The target is a DUF982 domain-containing protein from the Rhizobium/Agrobacterium group: MLLFNQPIFLDRGRYVQEIATLEDALDFLEEWPENKRDLAYETVASACLKAYAGVFPQDAAEAAFRKFARRNGILTSGDLLPLLSRRTHGHNVGGR

The starting design is a minibinder of 86 residues: MNKEYRAFVKRVVRESKEAGYSKAEIGIDFAFALHEKGIKMSKKARKILLDLVMIVPKYSEEDIIDALEKFLEENGLEISDDEEEQ

The site is mostly helical. Target Thr43 lies among nonpolar side chains, with Leu39 and Ala40 toward one end and Phe56, Pro57, Ala60 and Ala64 toward the other. Around them are the charged Asp38, Glu42, Lys50, Lys67 and Arg71. The binder meets this surface chiefly with its second and third helices. None of these binders has been made or assayed; structures and binding effects alike are predictions.

The first trial is E25R+L34Q, both in helix 2. Binder Glu25 rests against target Ala60 and Ala63, while Leu34 only grazes target Leu39. Introducing the pair greatly decreases predicted affinity. The new side chains keep the same neighbors, but binder Tyr21 leaves target Lys67 and binder Met41 reaches target Leu39. A positive charge near Lys67 may be unwelcome, though either mutation could be responsible.

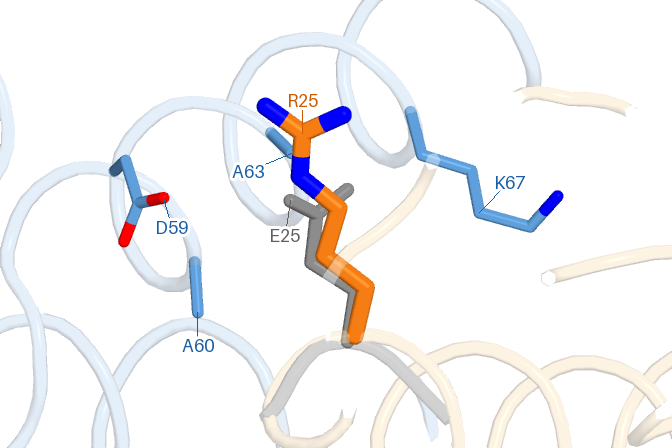
E25R beside target Asp59, Ala60, Ala63 and Lys67, with the old side chain gray, the new one orange and target residues blue. Dashes in these pictures mark polar contacts in a single prediction; the discussion ignores those that don't recur across predictions.

Y21W+A31R alters loop residue Tyr21, which leans on target Lys67, and Ala31 of helix 2, which sits against target Thr43. In this variant, predicted recognition is far poorer than in the starting design. No reliable bound arrangement emerges. Arginine may not fit where a methyl group did, but the tryptophan's part cannot be separated.

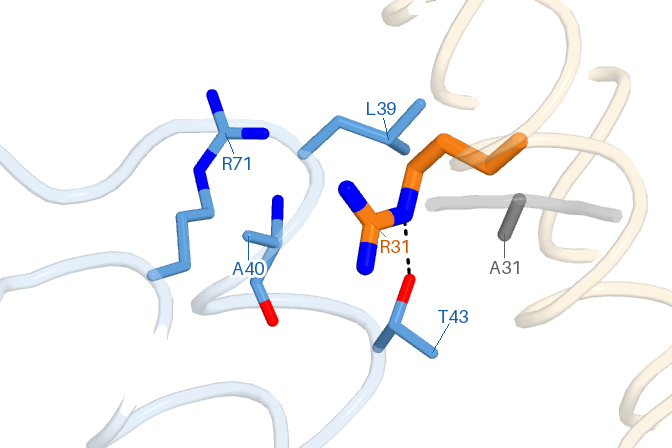
A31R with target Leu39, Ala40, Thr43 and Arg71.

I28M replaces a helix 2 isoleucine nestled among target Thr43, Phe56, Ala60 and Ala64. The computed verdict is sharply reduced binding relative to the start. Met28 misses Ala60, and binder Phe32, Glu36 and Pro57 lose their packing against target Thr43, Arg71 and Pro57, respectively. Both side chains are hydrophobic, so isoleucine's branched shape is probably what seats the helix.

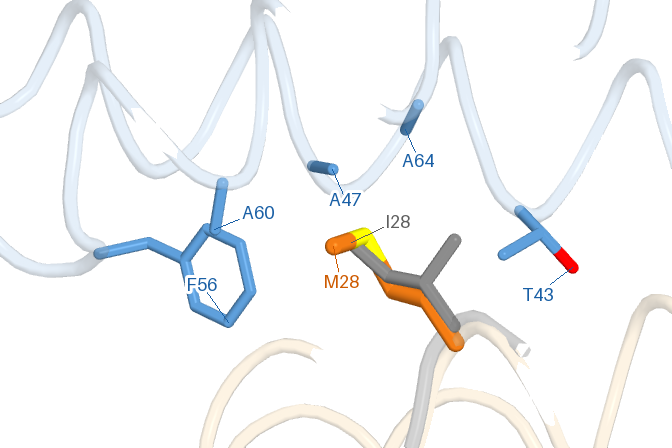
I28M among target Thr43, Ala47, Phe56, Ala60 and Ala64.

L50A shortens a helix 3 leucine that lies across target Glu42 and Thr43. The variant's predicted affinity decreases, and the starting design is kept. Ala50 only brushes target Ser46, apparently lacking the reach to cover this stretch of target helix.

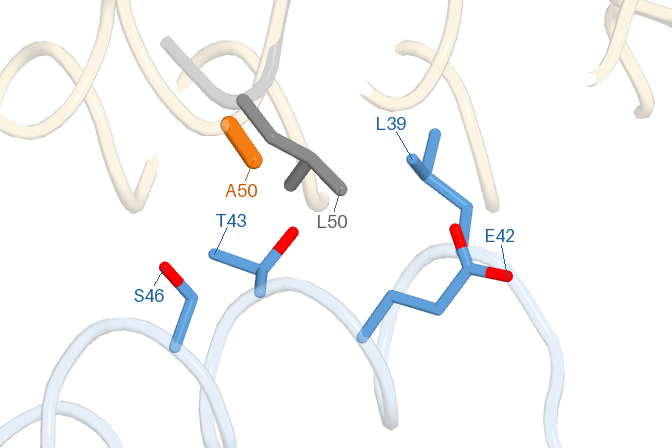
L50A opposite target Leu39, Glu42, Thr43 and Ser46.

M54G removes a helix 3 side chain that touches target Ser46, Ala47, Lys50 and Phe56. Judged against the start, it confers improved predicted binding and gives the best design so far. Gly54 makes only glancing contact with target Lys50, Val55 and Phe56, but binder Leu50 now reaches target Ser46, and binder Glu25 forms a salt bridge with target Lys67. Although glycine generally destabilizes helices, losing bulk here may let the two proteins settle together more comfortably.

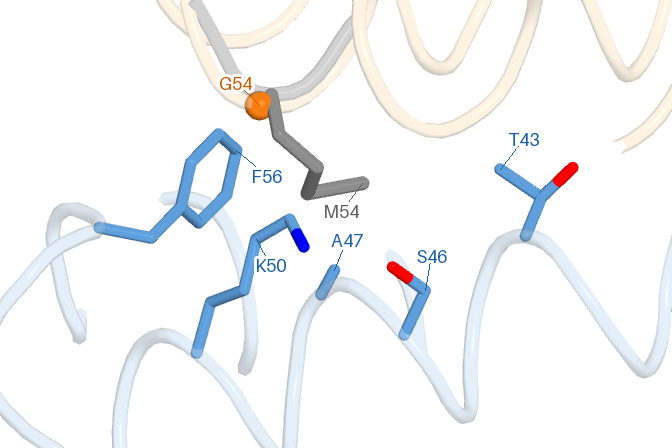
M54G with target Thr43, Ser46, Ala47, Lys50 and Phe56.

On that background, A31F+L50K changes two neighbors of target Thr43, of which Leu50 also touches target Glu42 and Ser46. The modelled interface is far worse than that of the best design so far. The binder cannot be placed with confidence. Lysine might in principle pair with Glu42, but crowding by phenylalanine or burial of the new charge could outweigh any such benefit.

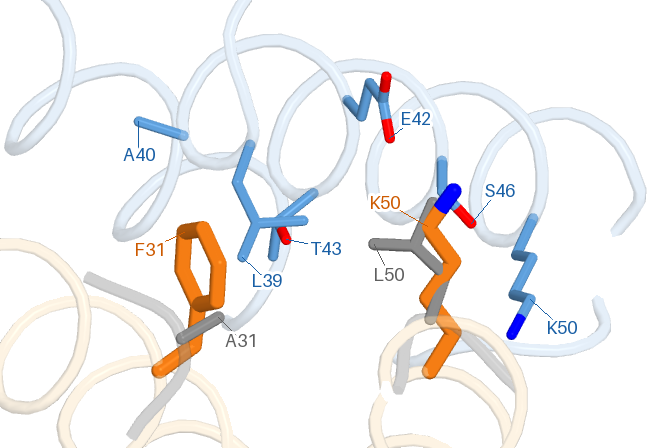
A31F+L50K with target Leu39, Ala40, Glu42, Thr43, Ser46 and Lys50.

In H35N+S80E, the original His35 of helix 2 hydrogen-bonds to target Asp38 and lies along Asp38, Leu39 and Ala40; loop residue Ser80 has no lasting target contact. Introducing these mutations leaves predicted affinity about unchanged, and they are not retained. Asn35 preserves the histidine's contacts and adds a hydrogen bond to the backbone of target Leu39, while Glu80 stays unengaged. A smaller polar group seems adequate here, with no evident return on the extra bond.

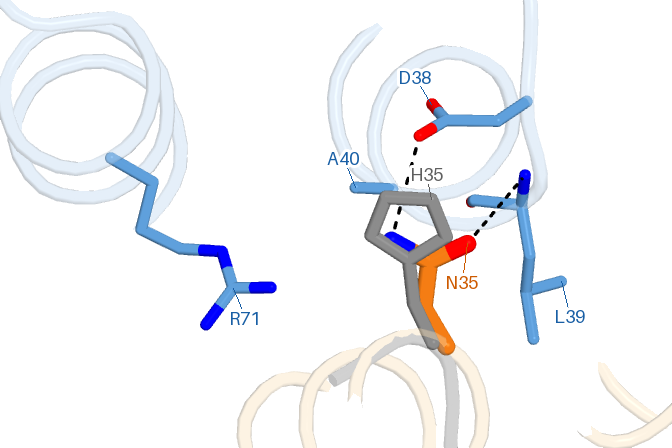
H35N beside target Asp38, Leu39, Ala40 and Arg71.

R46I+L49S changes two helix 3 residues that press on target Leu39, with Arg46 also forming a salt bridge to target Glu42. In this variant, computed recognition is much poorer. There is no dependable model of the complex. Isoleucine cannot replace the charge pair and serine offers little nonpolar surface, so either loss may matter.

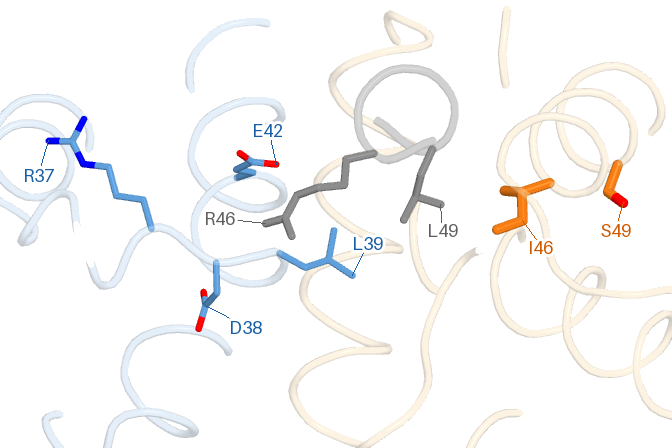
R46I+L49S laid onto the earlier design's pose, with target Arg37, Asp38, Leu39 and Glu42.

E36D+P57W involves Glu36 of helix 2, paired with target Arg71, and binder Pro57 of helix 3, which meets Phe56 and Pro57 of a target loop. The verdict is improved predicted binding, and both mutations are carried forward with M54G. Asp36 keeps the salt bridge, and Trp57 touches the same loop residues. The broad indole may cover them more fully, or removing proline may relax the helix, but the unchanged partners do not reveal which mutation helps.

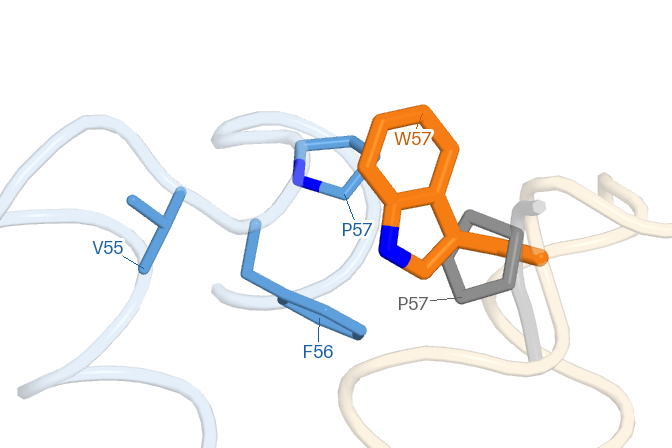
P57W against target Val55, Phe56 and Pro57.

A31Y, made alone, replaces the binder alanine facing target Thr43. The variant's expected affinity decreases steeply. No convincing bound position is found. Arginine and phenylalanine here came with other mutations, but tyrosine isolates the position, and all three results suggest a space too tight for a large side chain.

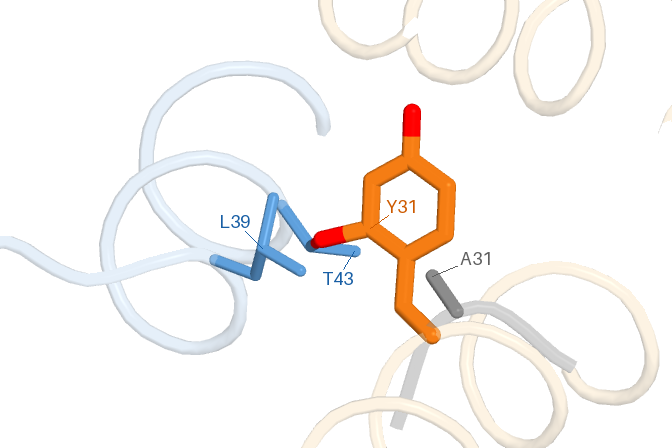
A31Y with target Leu39 and Thr43.

L34P+L49A changes two binder leucines near target Leu39: Leu34 skims it and Leu49 rests on it. Judged against the best design so far, the pair confers greatly diminished binding in the prediction. The placement of the binder becomes uncertain. Proline may disrupt helix 2, while alanine may leave Leu39 poorly covered.

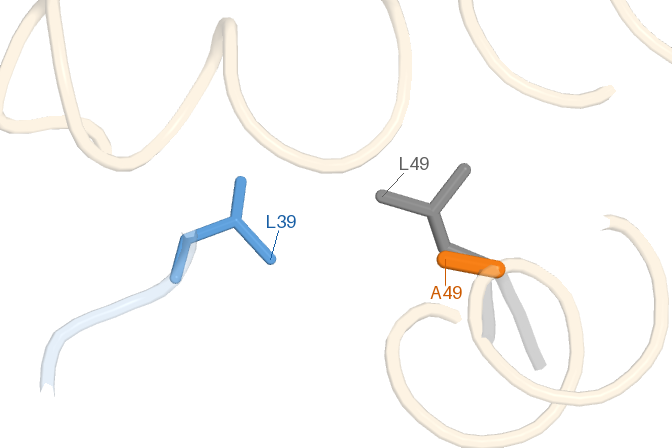
L49A laid onto the earlier design's pose, beside target Leu39.

L50G+G54S lies in helix 3. Leu50 covers target Glu42, Thr43 and Ser46 and makes a backbone hydrogen bond to target Lys50; Gly54 scarcely meets target Lys50, Val55 and Phe56. The predicted interface is worse than that of the best design so far. Ser54 touches and hydrogen-bonds to Lys50, but Gly50 retains only a faint contact with that lysine. As with L50A, lost leucine packing is a plausible cause.

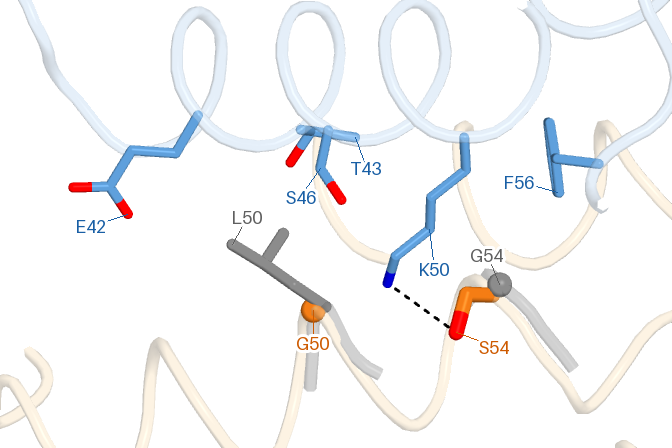
L50G+G54S with target Glu42, Thr43, Ser46, Lys50 and Phe56.

G54W puts tryptophan where glycine lightly brushes target Lys50, Val55 and Phe56. Introducing it greatly decreases computed affinity. Trp54 presses against those same residues, and binder Arg46 gains a hydrogen bond to the backbone of target Asp38, but the backbone bond from binder Leu50 to target Lys50 disappears. Bulk here may prop the surfaces apart, consistent with the gain on removing methionine.

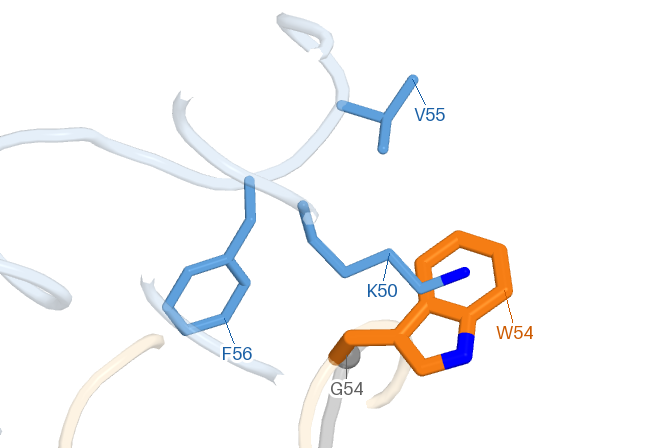
G54W beside target Lys50, Val55 and Phe56.

I28L+V53Y alters Ile28, set among target Thr43, Phe56, Ala60 and Ala64, and Val53 of helix 3, which just reaches Phe56. In this variant, modelled recognition is poorer. Leu28 trades target Ala64 for Ala47, and Tyr53 meets target Thr43, while binder Leu50 loses both Thr43 and its bond to target Lys50. Altered branching at 28 or intrusion by the tyrosine could disturb the central packing.

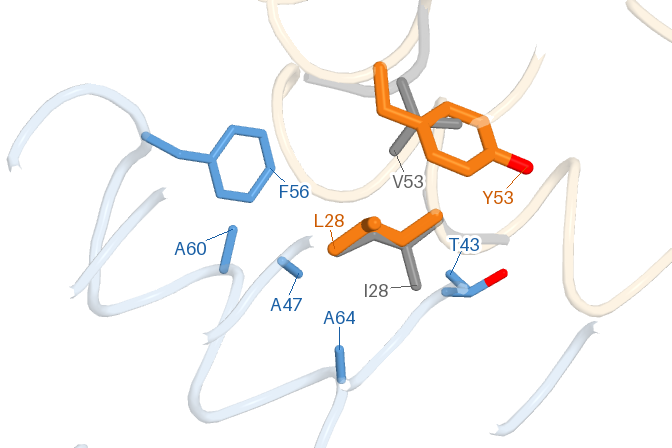
I28L+V53Y among target Thr43, Ala47, Phe56, Ala60 and Ala64.

In E15L+H35A+I39V+E62Q, only His35 starts with steady target contacts, at Asp38, Leu39 and Ala40; the others lie in helix 1, a loop and helix 4. The predicted verdict is essentially unchanged binding, and the set is not kept. Ala35 gives up Asp38 but still touches Leu39 and Ala40. Binder Phe32 gains target Phe68, while binder Ile28 loses target Ala60. The hydrogen bond to Asp38 appears dispensable, at least in this combination.

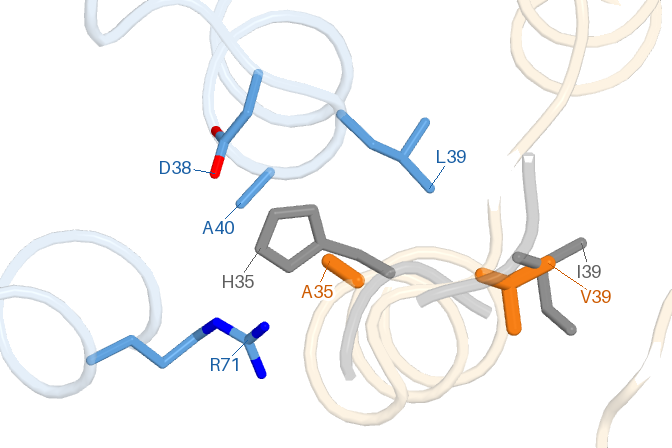
H35A+I39V with target Asp38, Leu39, Ala40 and Arg71.

N2S+D29N+S80K+E85I changes Asp29 of helix 2, salt-bridged to target Lys67, and three loop residues without stable target contacts. The variant's predicted affinity increases, and all four mutations are kept. Asn29 hydrogen-bonds to Lys67, binder Tyr21 leaves that lysine, and the mutated loop residues remain unengaged. A neutral amide may cost less to remove from water than a carboxylate, but the contacts do not explain the gain or assign it to one mutation.

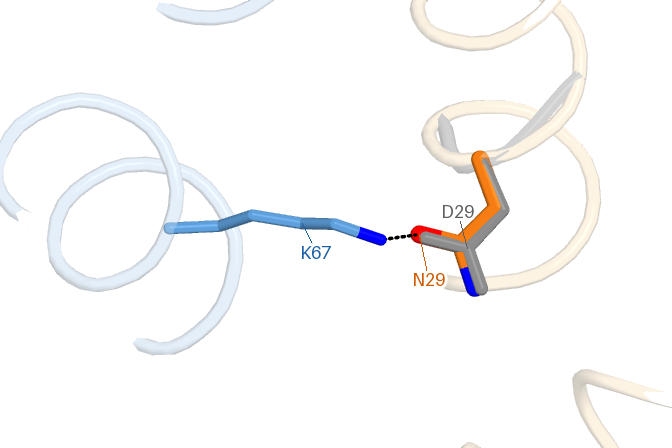
D29N beside target Lys67.

The best design overall carries N2S+D29N+E36D+M54G+P57W+S80K+E85I and is predicted to bind far better than the start: MSKEYRAFVKRVVRESKEAGYSKAEIGINFAFALHDKGIKMSKKARKILLDLVGIVWKYSEEDIIDALEKFLEENGLEIKDDEEIQ

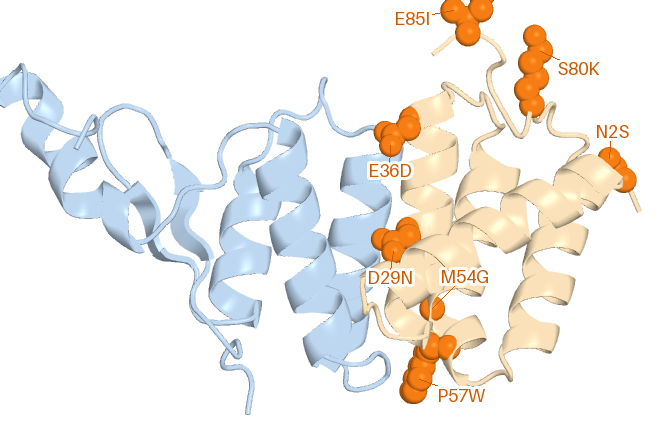
The final complex, with the target pale blue, the binder pale orange and side chains that differ from the start as orange spheres.

The predictions favor a closely fitted nonpolar center around target Thr43 and Phe56. On the binder, this means branched isoleucine at 28, a small residue such as alanine at 31, and leucine's reach at 50. Binder Phe32, never varied, spans target Ala40, Thr43, Lys67 and Arg71. At binder position 54, glycine is favored over methionine or tryptophan, even though they touch more of the target. Bulk is accommodated at 57, where tryptophan, introduced together with Asp36, joins Ala24 against target Phe56 and Pro57.

At the rim, the favored design pairs binder Arg46 with target Glu42, binder Asp36 with target Arg71, and binder Asp51 with target Lys50. Binder Asn29 offers target Lys67 a neutral hydrogen bond, and binder Leu49 covers target Leu39. Position 35 is forgiving, accepting histidine, asparagine or alanine. The predictions argue against enlarging binder positions 31 or 54, reshaping 28 or trimming 50. Less certainly, because the mutations came in pairs, they also discourage arginine at 25, glutamine or proline at 34, and giving up Arg46 or Leu49.